The target was adenylate kinase from Bacteroidota.

Target sequence: MLNIILFGPPGAGKGTQSEKIIDRYNLTHIATGDLFRKHLGEGTELGNLAQKYMDAGNLVPDEVVIGMVDEKLKENKNNNGYIFDGFPRTVTQAKALDALLEEKGQPIAGMIALDVPEEELKKRIKERGKTSGRSDDQDDKKIENRIKVYQEETMPVAKYYDSQGKFVKVKGVGTINDIFENICSEIEKLKR

Starting minibinder sequence: SSRLAELERRRAALIARLDRLIQQLFAGEGGDRDLDDEIMSGMQRTLMALAENQRQYDEEAAQ

Predicted structure:
């Protein structure tokens, strides 16, 4: 059983890498975007609750997000492990995730963050913006702010797992396959 | 006050941004995990900005 958290700043190619990791290790992908799309779209009790908070201009409480993850964990009957994407985003969420997985005897093996120089991220985001036409991908200040937001958001969670010896940075520069092999090398170390 | 009016305009802009992000989440292909991650991060930051805007509004209104 392999449970990992994958983080990467905007433009790092985390989606491509997560697909390759899922295929290599036969993992179940848990992503907050998928959970919100499901729960809001289906009008579940948790989805309606999240909607009420957002309608009021309030943050969705960690308990609601944790509940969505818990339901996904209970649904999975054929499980070689999980890759968590976009979760946890707070230390409260990280502690709750640890508690959920410890109950199953299957703790997080580690948190892996793609490490890409800011100038390389800007370059990649701008190239994507030429194809996608997204204005957020073409404005240097908006790009820089998105990278800064990622760093600020990630730091507390990274410190939480680092205090347990469960945080690694992986060089996110090179070919897609080079980066993938670097990630797999770190996963094999975390499994030990 | 003009400060209260500014905070009201900012609230409306933040709500509009939140609505656009939610629409993008449902309109998305589902296969673009990087886009979904950025949408979710944007929603969280927009809600944080809304909460801070409300705090500033309440503080200004109490003066």
């Amino acid at each position: 059983m392999l449970n990992i958290i994958l983080f990467g700043p905007p433009g790092a190619g985390k989606g491509t890498q997560s697909e390759k990791i899922i295929d290599r290790y036969n993992l179940t992908h848990i992503a907050t975007g998928d959970l919100f799309r499901k729960h809001l779209g289906e009008g579940t009790e948790l989805g309606n609750l999240a909607q009420k908070y957002m309608d009021a201009g309030n943050l969705v409480p960690d308990e609601v997000v944790i509940g969505m993850v818990d339901e996904k964990l209970k649904e999975n009957k054929n499980n070689n492990g999980y890759i968590f994407d976009g979760f946890p985003r707070t230390v409260t969420q990280a502690k709750a995730l640890d508690a959920l997985l410890e109950e199953k005897g299957q703790p997080i093996a580690g948190m892996i963050a793609l490490d890409v120089p800011e100038e390389e991220l800007k370059k990649r985001i701008k190239e994507r913006g030429k194809t996608s036409g997204r204005s957020d991908d073409q404005d240097d200040k908006k790009i820089e702010n998105r990278i800064k937001v990622y760093q600020e958001e990630t730091m507390p969670v990274a410190k939480y797992y680092d205090s347990q010896g469960k945080f690694v940075k992986v060089k996110g520069v090179g070919t897609i396959n080079d980066i993938f092999e670097n990630i797999c090398s770190e996963i094999e170390k975390l499994k030990r | 006050s003009s400060r209260l009016a500014e905070l009201e305009r900012r609230r409306a802009a933040l709500i509009a941004r939140l609505d656009r992000l939610i629409q993008q989440l449902f309109a998305g292909e589902g296969g673009d995990r990087d886009l979904d991650d950025e949408i979710m991060s944007g929603m969280q930051r927009t809600l944080m900005a809304l909460a801070e805007n409300q705090r500033q509004y309440d503080e200004e209104a109490a003066q």

Nothing here was measured: every structure and every effect on binding was predicted.

With the first swap, A51E, the predicted interface was more stable than in the starting design. The alanine, on the binder's second helix, had only grazed target G57. The longer glutamate lay against target N58 and L59 and hydrogen-bonded to the L59 backbone, so its reach and polar tip probably both helped. Elsewhere, binder R45 gained a salt bridge to target E153, and binder D34 traded a hydrogen bond to target G15 for a salt bridge to R128. A51E was carried forward.

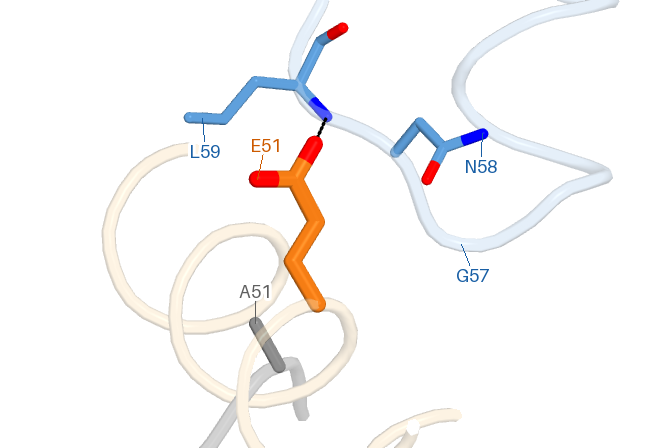
A51E beside target G57, N58 and L59, with the old side chain in gray, the new one in orange and target residues in blue. Dashes in these pictures mark polar contacts in a single prediction; the description keeps to bonds found in a majority of the models.

With L47E introduced, predicted affinity fell far below that of the best design so far. This second-helix leucine had nestled among target M54, G57, N58 and L59. Glutamate reached only L59 and V60, and binder E51 lost its hydrogen bond to the target backbone. The likely cause was a charge placed where the target suited a nonpolar side chain. L47 stayed.

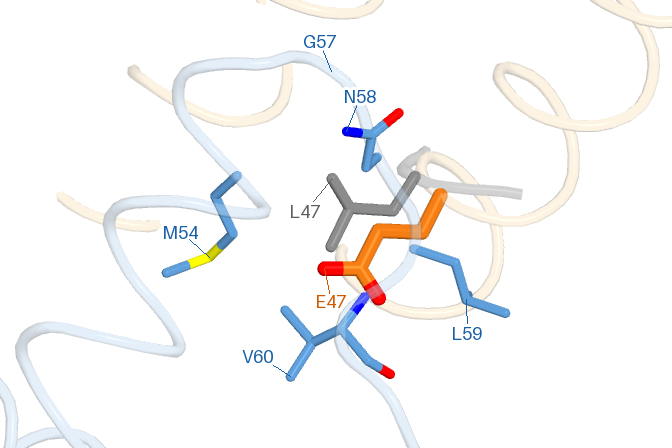
L47E among target M54, G57, N58, L59 and V60.

The S41R variant came next, with modelled binding on par with the best design so far. The serine, on the second helix, had hydrogen-bonded to target E153. Arginine made that a salt bridge and touched target Y150, but also pressed against the positively charged target R89, while binder D37 lost bonds to target K14 and R89. Gains and costs may have cancelled, and the swap was not kept.

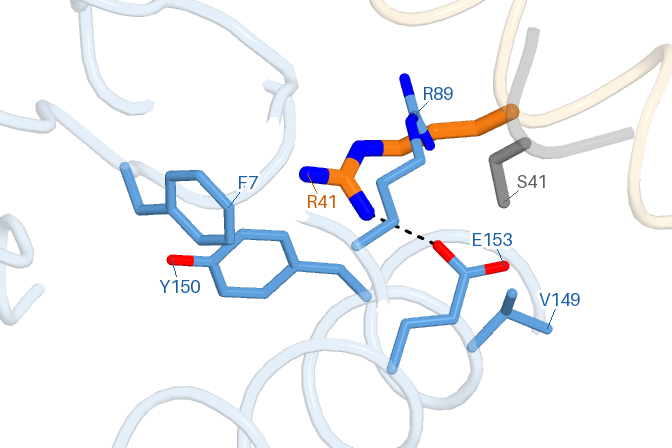
S41R with target R89, V149, Y150 and E153.

According to the model, Q44E likely had no effect on binding. The second-helix glutamine had only brushed target L59, R89, T90 and Q93. Glutamate formed a salt bridge with R89 but sat near target E153. With opposite target charges so close together, attraction to one seemed to bring repulsion from the other. Q44 remained.

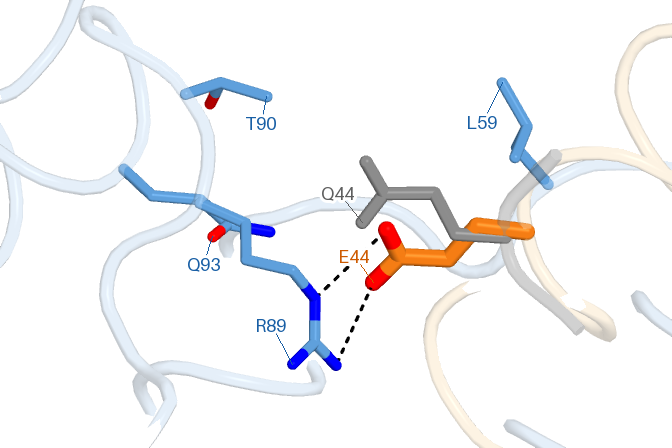
Q44E near target L59, R89, T90 and Q93.

The next step modified the second helix through M40I, and predicted affinity fell sharply. Methionine had rested on target T32, G33 and F36. Isoleucine kept those partners and added target R89, so the contacts alone did not explain the loss. Perhaps a short, branched side chain fitted this surface less well than flexible methionine, which was retained.

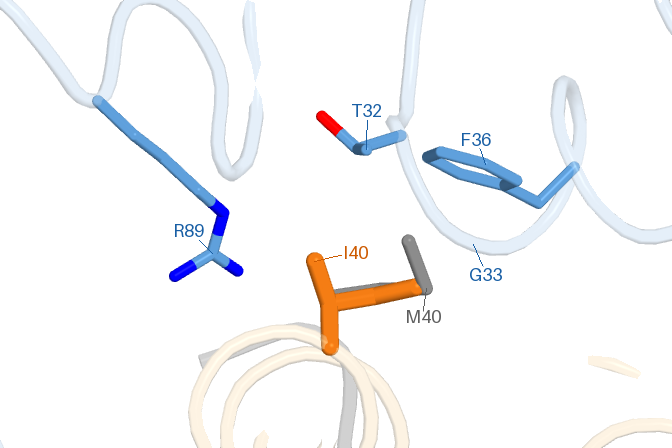
M40I against target T32, G33, F36 and R89.

After F26L/L35F, the modelled interface was about as stable as before. On the first helix, leucine at 26 still met target R37 and L40 but no longer reached G41. On the second, phenylalanine at 35 lay against target R134 as leucine had. Both sites may have tolerated either hydrophobic residue, although opposing effects could not be excluded. Neither swap was kept.

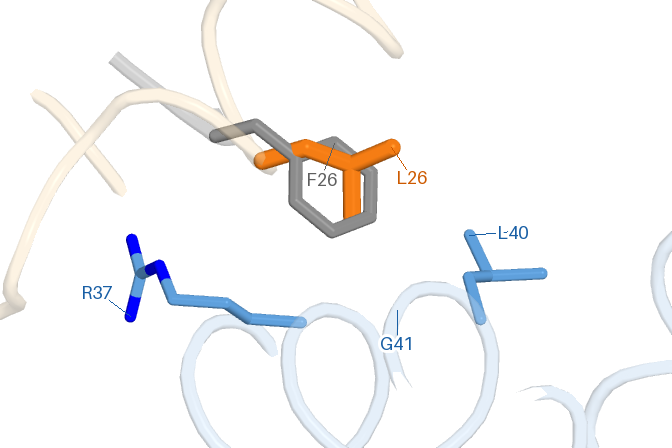
F26L beside target R37, L40 and G41.

With Q44N in place, computed affinity held steady. The shorter amide withdrew from target R89, T90 and Q93, leaving only a faint contact with L59. Together with Q44E, this suggested that binder position 44 contributed little, and glutamine again stayed.

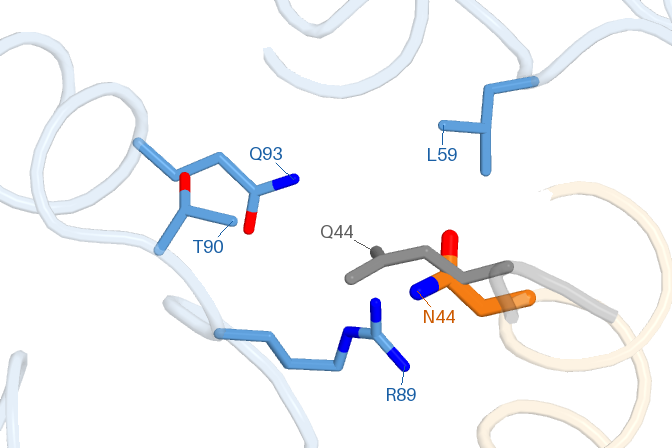
Q44N near target L59, R89, T90 and Q93.

For the S41Y variant, predicted binding was level with the best design so far. Tyrosine gave up serine's hydrogen bond to target E153 and leaned on target V149 instead, plausibly an even exchange of polar for nonpolar contact. Neither large residue tried here had improved on serine, which remained.

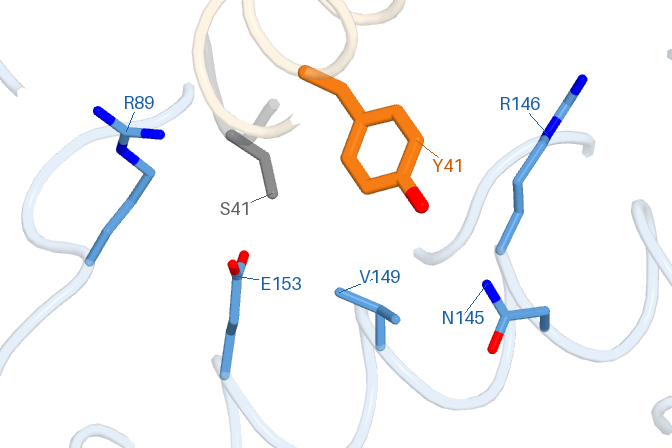
S41Y with target R89, N145, R146, V149 and E153.

The model indicated that G30D likely left binding unchanged. The glycine, in the loop between the binder's helices, had lightly touched target D34 and R37. Aspartate made no lasting contact with the target, so its charge presumably had little to act on. The swap was set aside.

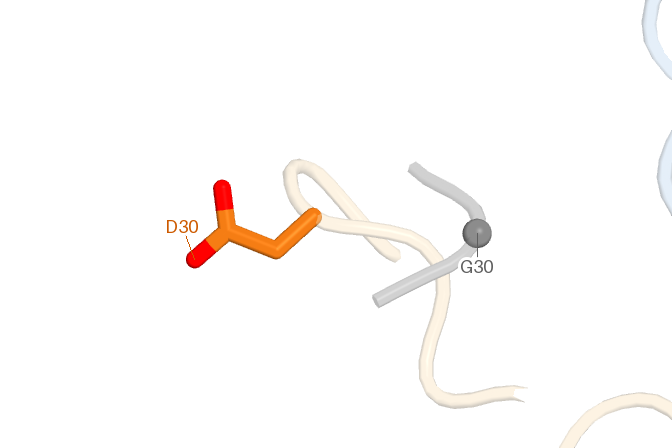
G30D, with the old binder laid onto the new pose and no target residue close enough to draw.

When the second helix was modified through R45N/E51L, predicted affinity fell. Asparagine at 45 still touched target V149 but lost the salt bridge to E153. Leucine at 51 still met target N58 and L59, but its side chain could not hydrogen-bond to the L59 backbone. Packing alone apparently did not replace these polar links, though the cost could not be assigned to either swap. Both were dropped.

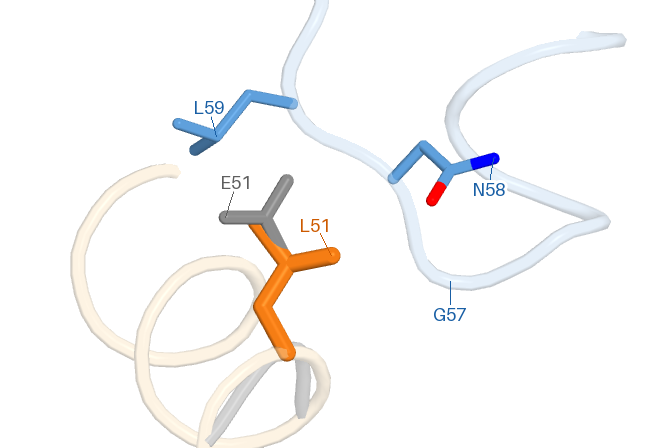
E51L beside target G57, N58 and L59, with the old binder laid onto the new pose.

After Q23A/G28N, both on the first helix, the interface was predicted to be more stable. Position 23 had no persistent target contact before or after, and asparagine at 28 only skimmed target R37, where glycine had no steady partner. Binder E29 now settled against target R37, while binder D34 left target R128 for a salt bridge with K14 and a hydrogen bond to the G15 backbone. The swapped residues' own contacts explained little; the pair may have steadied the helix and repositioned the following loop. Both were carried forward alongside A51E.

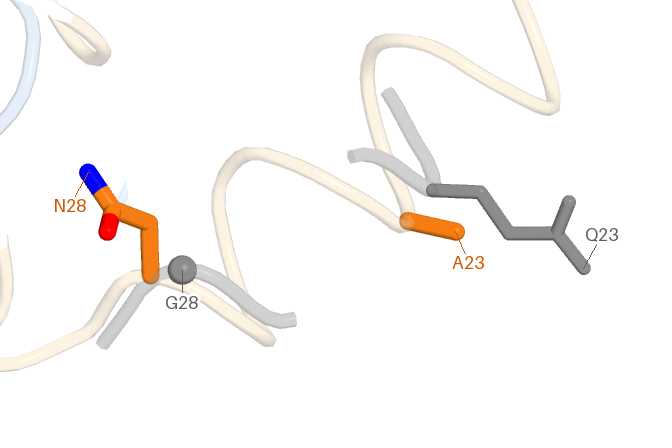
Q23A and G28N on the binder, with no target residue close enough to draw.

With L25K/L47M introduced, predicted affinity dropped steeply. Binder L25, on the first helix, had covered target G33, F36 and R37, and binder L47 had filled the patch around target M54 and L59. The variant could not be placed reliably on the target, so its contacts were unknown. A lysine beside target R37 could have been repelled, but neither swap was tested alone. Both leucines stayed.

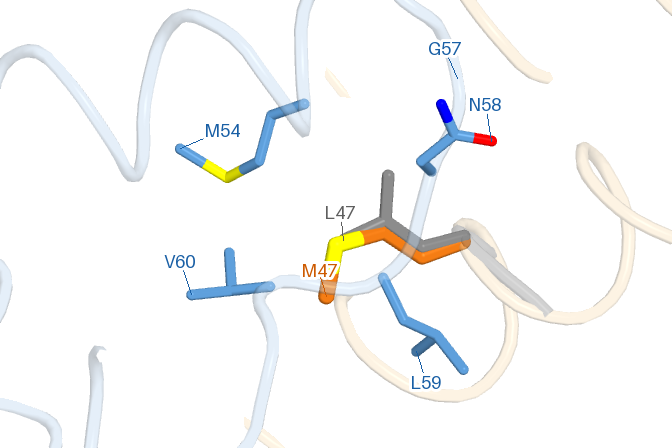
L47M with target M54, G57, N58, L59 and V60, the variant laid onto the earlier design's pose.

The D37N variant was expected to bind about as well as the best design so far. The second-helix aspartate had made a salt bridge to target K14 and a backbone hydrogen bond to R89, but lay near the negatively charged target D85. Asparagine lost those bonds and hydrogen-bonded to D85 instead. Relief from repulsion plausibly offset the lost attraction, and D37 was retained.

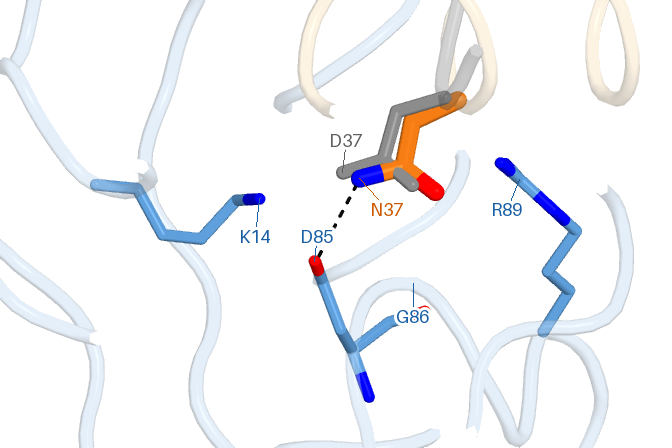
D37N among target K14, D85, G86 and R89.

By the model's account, L25Q likely diminished binding. Glutamine preserved leucine's contacts with target G33, F36 and R37, including the backbone hydrogen bond to R37, and added a further hydrogen bond to that arginine. No lost contact accounted for the decline. Burying a polar amide beside target F36 may have cost more than the new bond returned. L25 stayed.

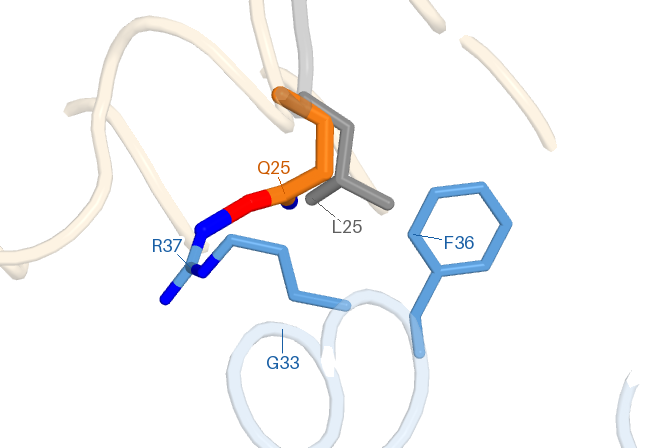
L25Q against target G33, F36 and R37.

Another step altered the binder through N28D/D34Y, and its computed affinity fell. Aspartate at 28 lost the light touch on target R37, and binder E29 came away from that arginine too. On the second helix, tyrosine at 34 merely grazed target K14 and G15, where aspartate had made a salt bridge and a hydrogen bond. Either set of losses could have mattered, and neither swap was kept.

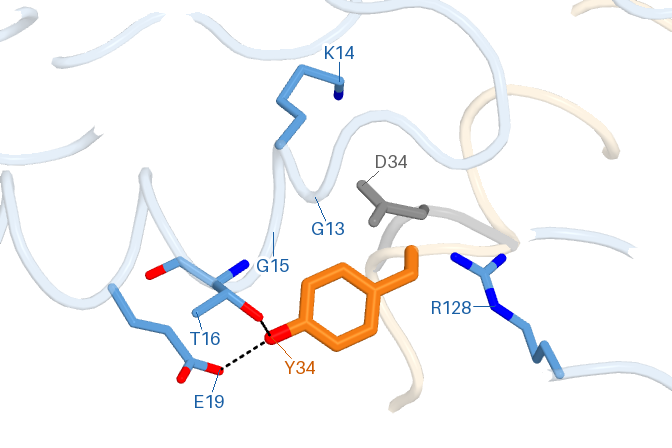
D34Y near target G13, K14, G15, T16, E19 and R128.

Following I15F, the modelled interface was more stable. The first-helix isoleucine had made no sustained contact with the target, whereas phenylalanine lay against target D55 and G57. The larger ring probably spanned a gap, extending the packed surface beside binder L47 and L50. I15F was kept.

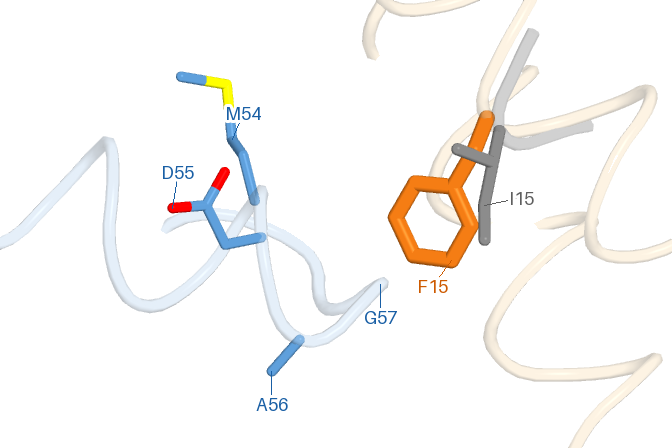
I15F beside target M54, D55, A56 and G57.

The best design overall carried I15F/Q23A/G28N/A51E. It was predicted to bind far better than the starting design, and its interface was modelled with confidence.

Final sequence: SSRLAELERRRAALFARLDRLIAQLFANEGGDRDLDDEIMSGMQRTLMALEENQRQYDEEAAQ

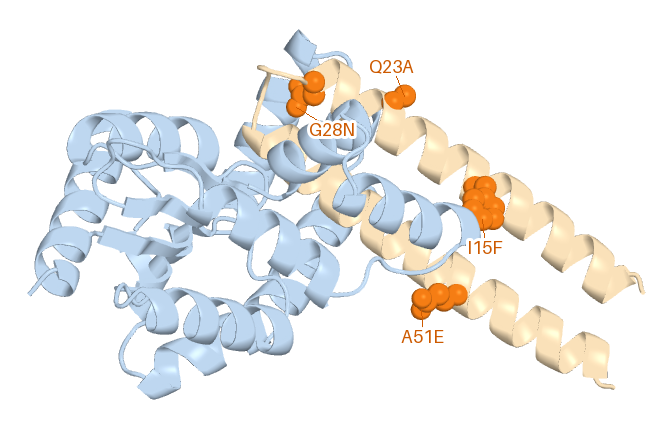
The whole final complex, with the target in pale blue, the binder in pale orange and the side chains that differ from the start as orange spheres.

The predictions favored nonpolar side chains on two target surfaces. Around target G33, F36 and R37, these were binder L25 and M40, where glutamine at 25 was worse and even isoleucine at 40 was much worse. Along target M54 to L59, they were leucine at binder position 47 and an aromatic ring at 15, with glutamate at 51 reaching the target backbone.

Polar contacts completed the favored interface: binder D34 met target K14 and G15, and binder E38, never varied, paired with target R128, R134 and R146. Binder A23 and N28 were supported only as a pair, and the case for binder D34 and R45 likewise rested on combined swaps. Binder positions 30, 37, 41 and 44 accepted the residues tried without predicted gain, and new charges near target R89 and E153 brought no net benefit. Above all, the predictions favored avoiding a charge at binder position 47, a polar side chain at 25 and the replacement of methionine by a branched residue at 40.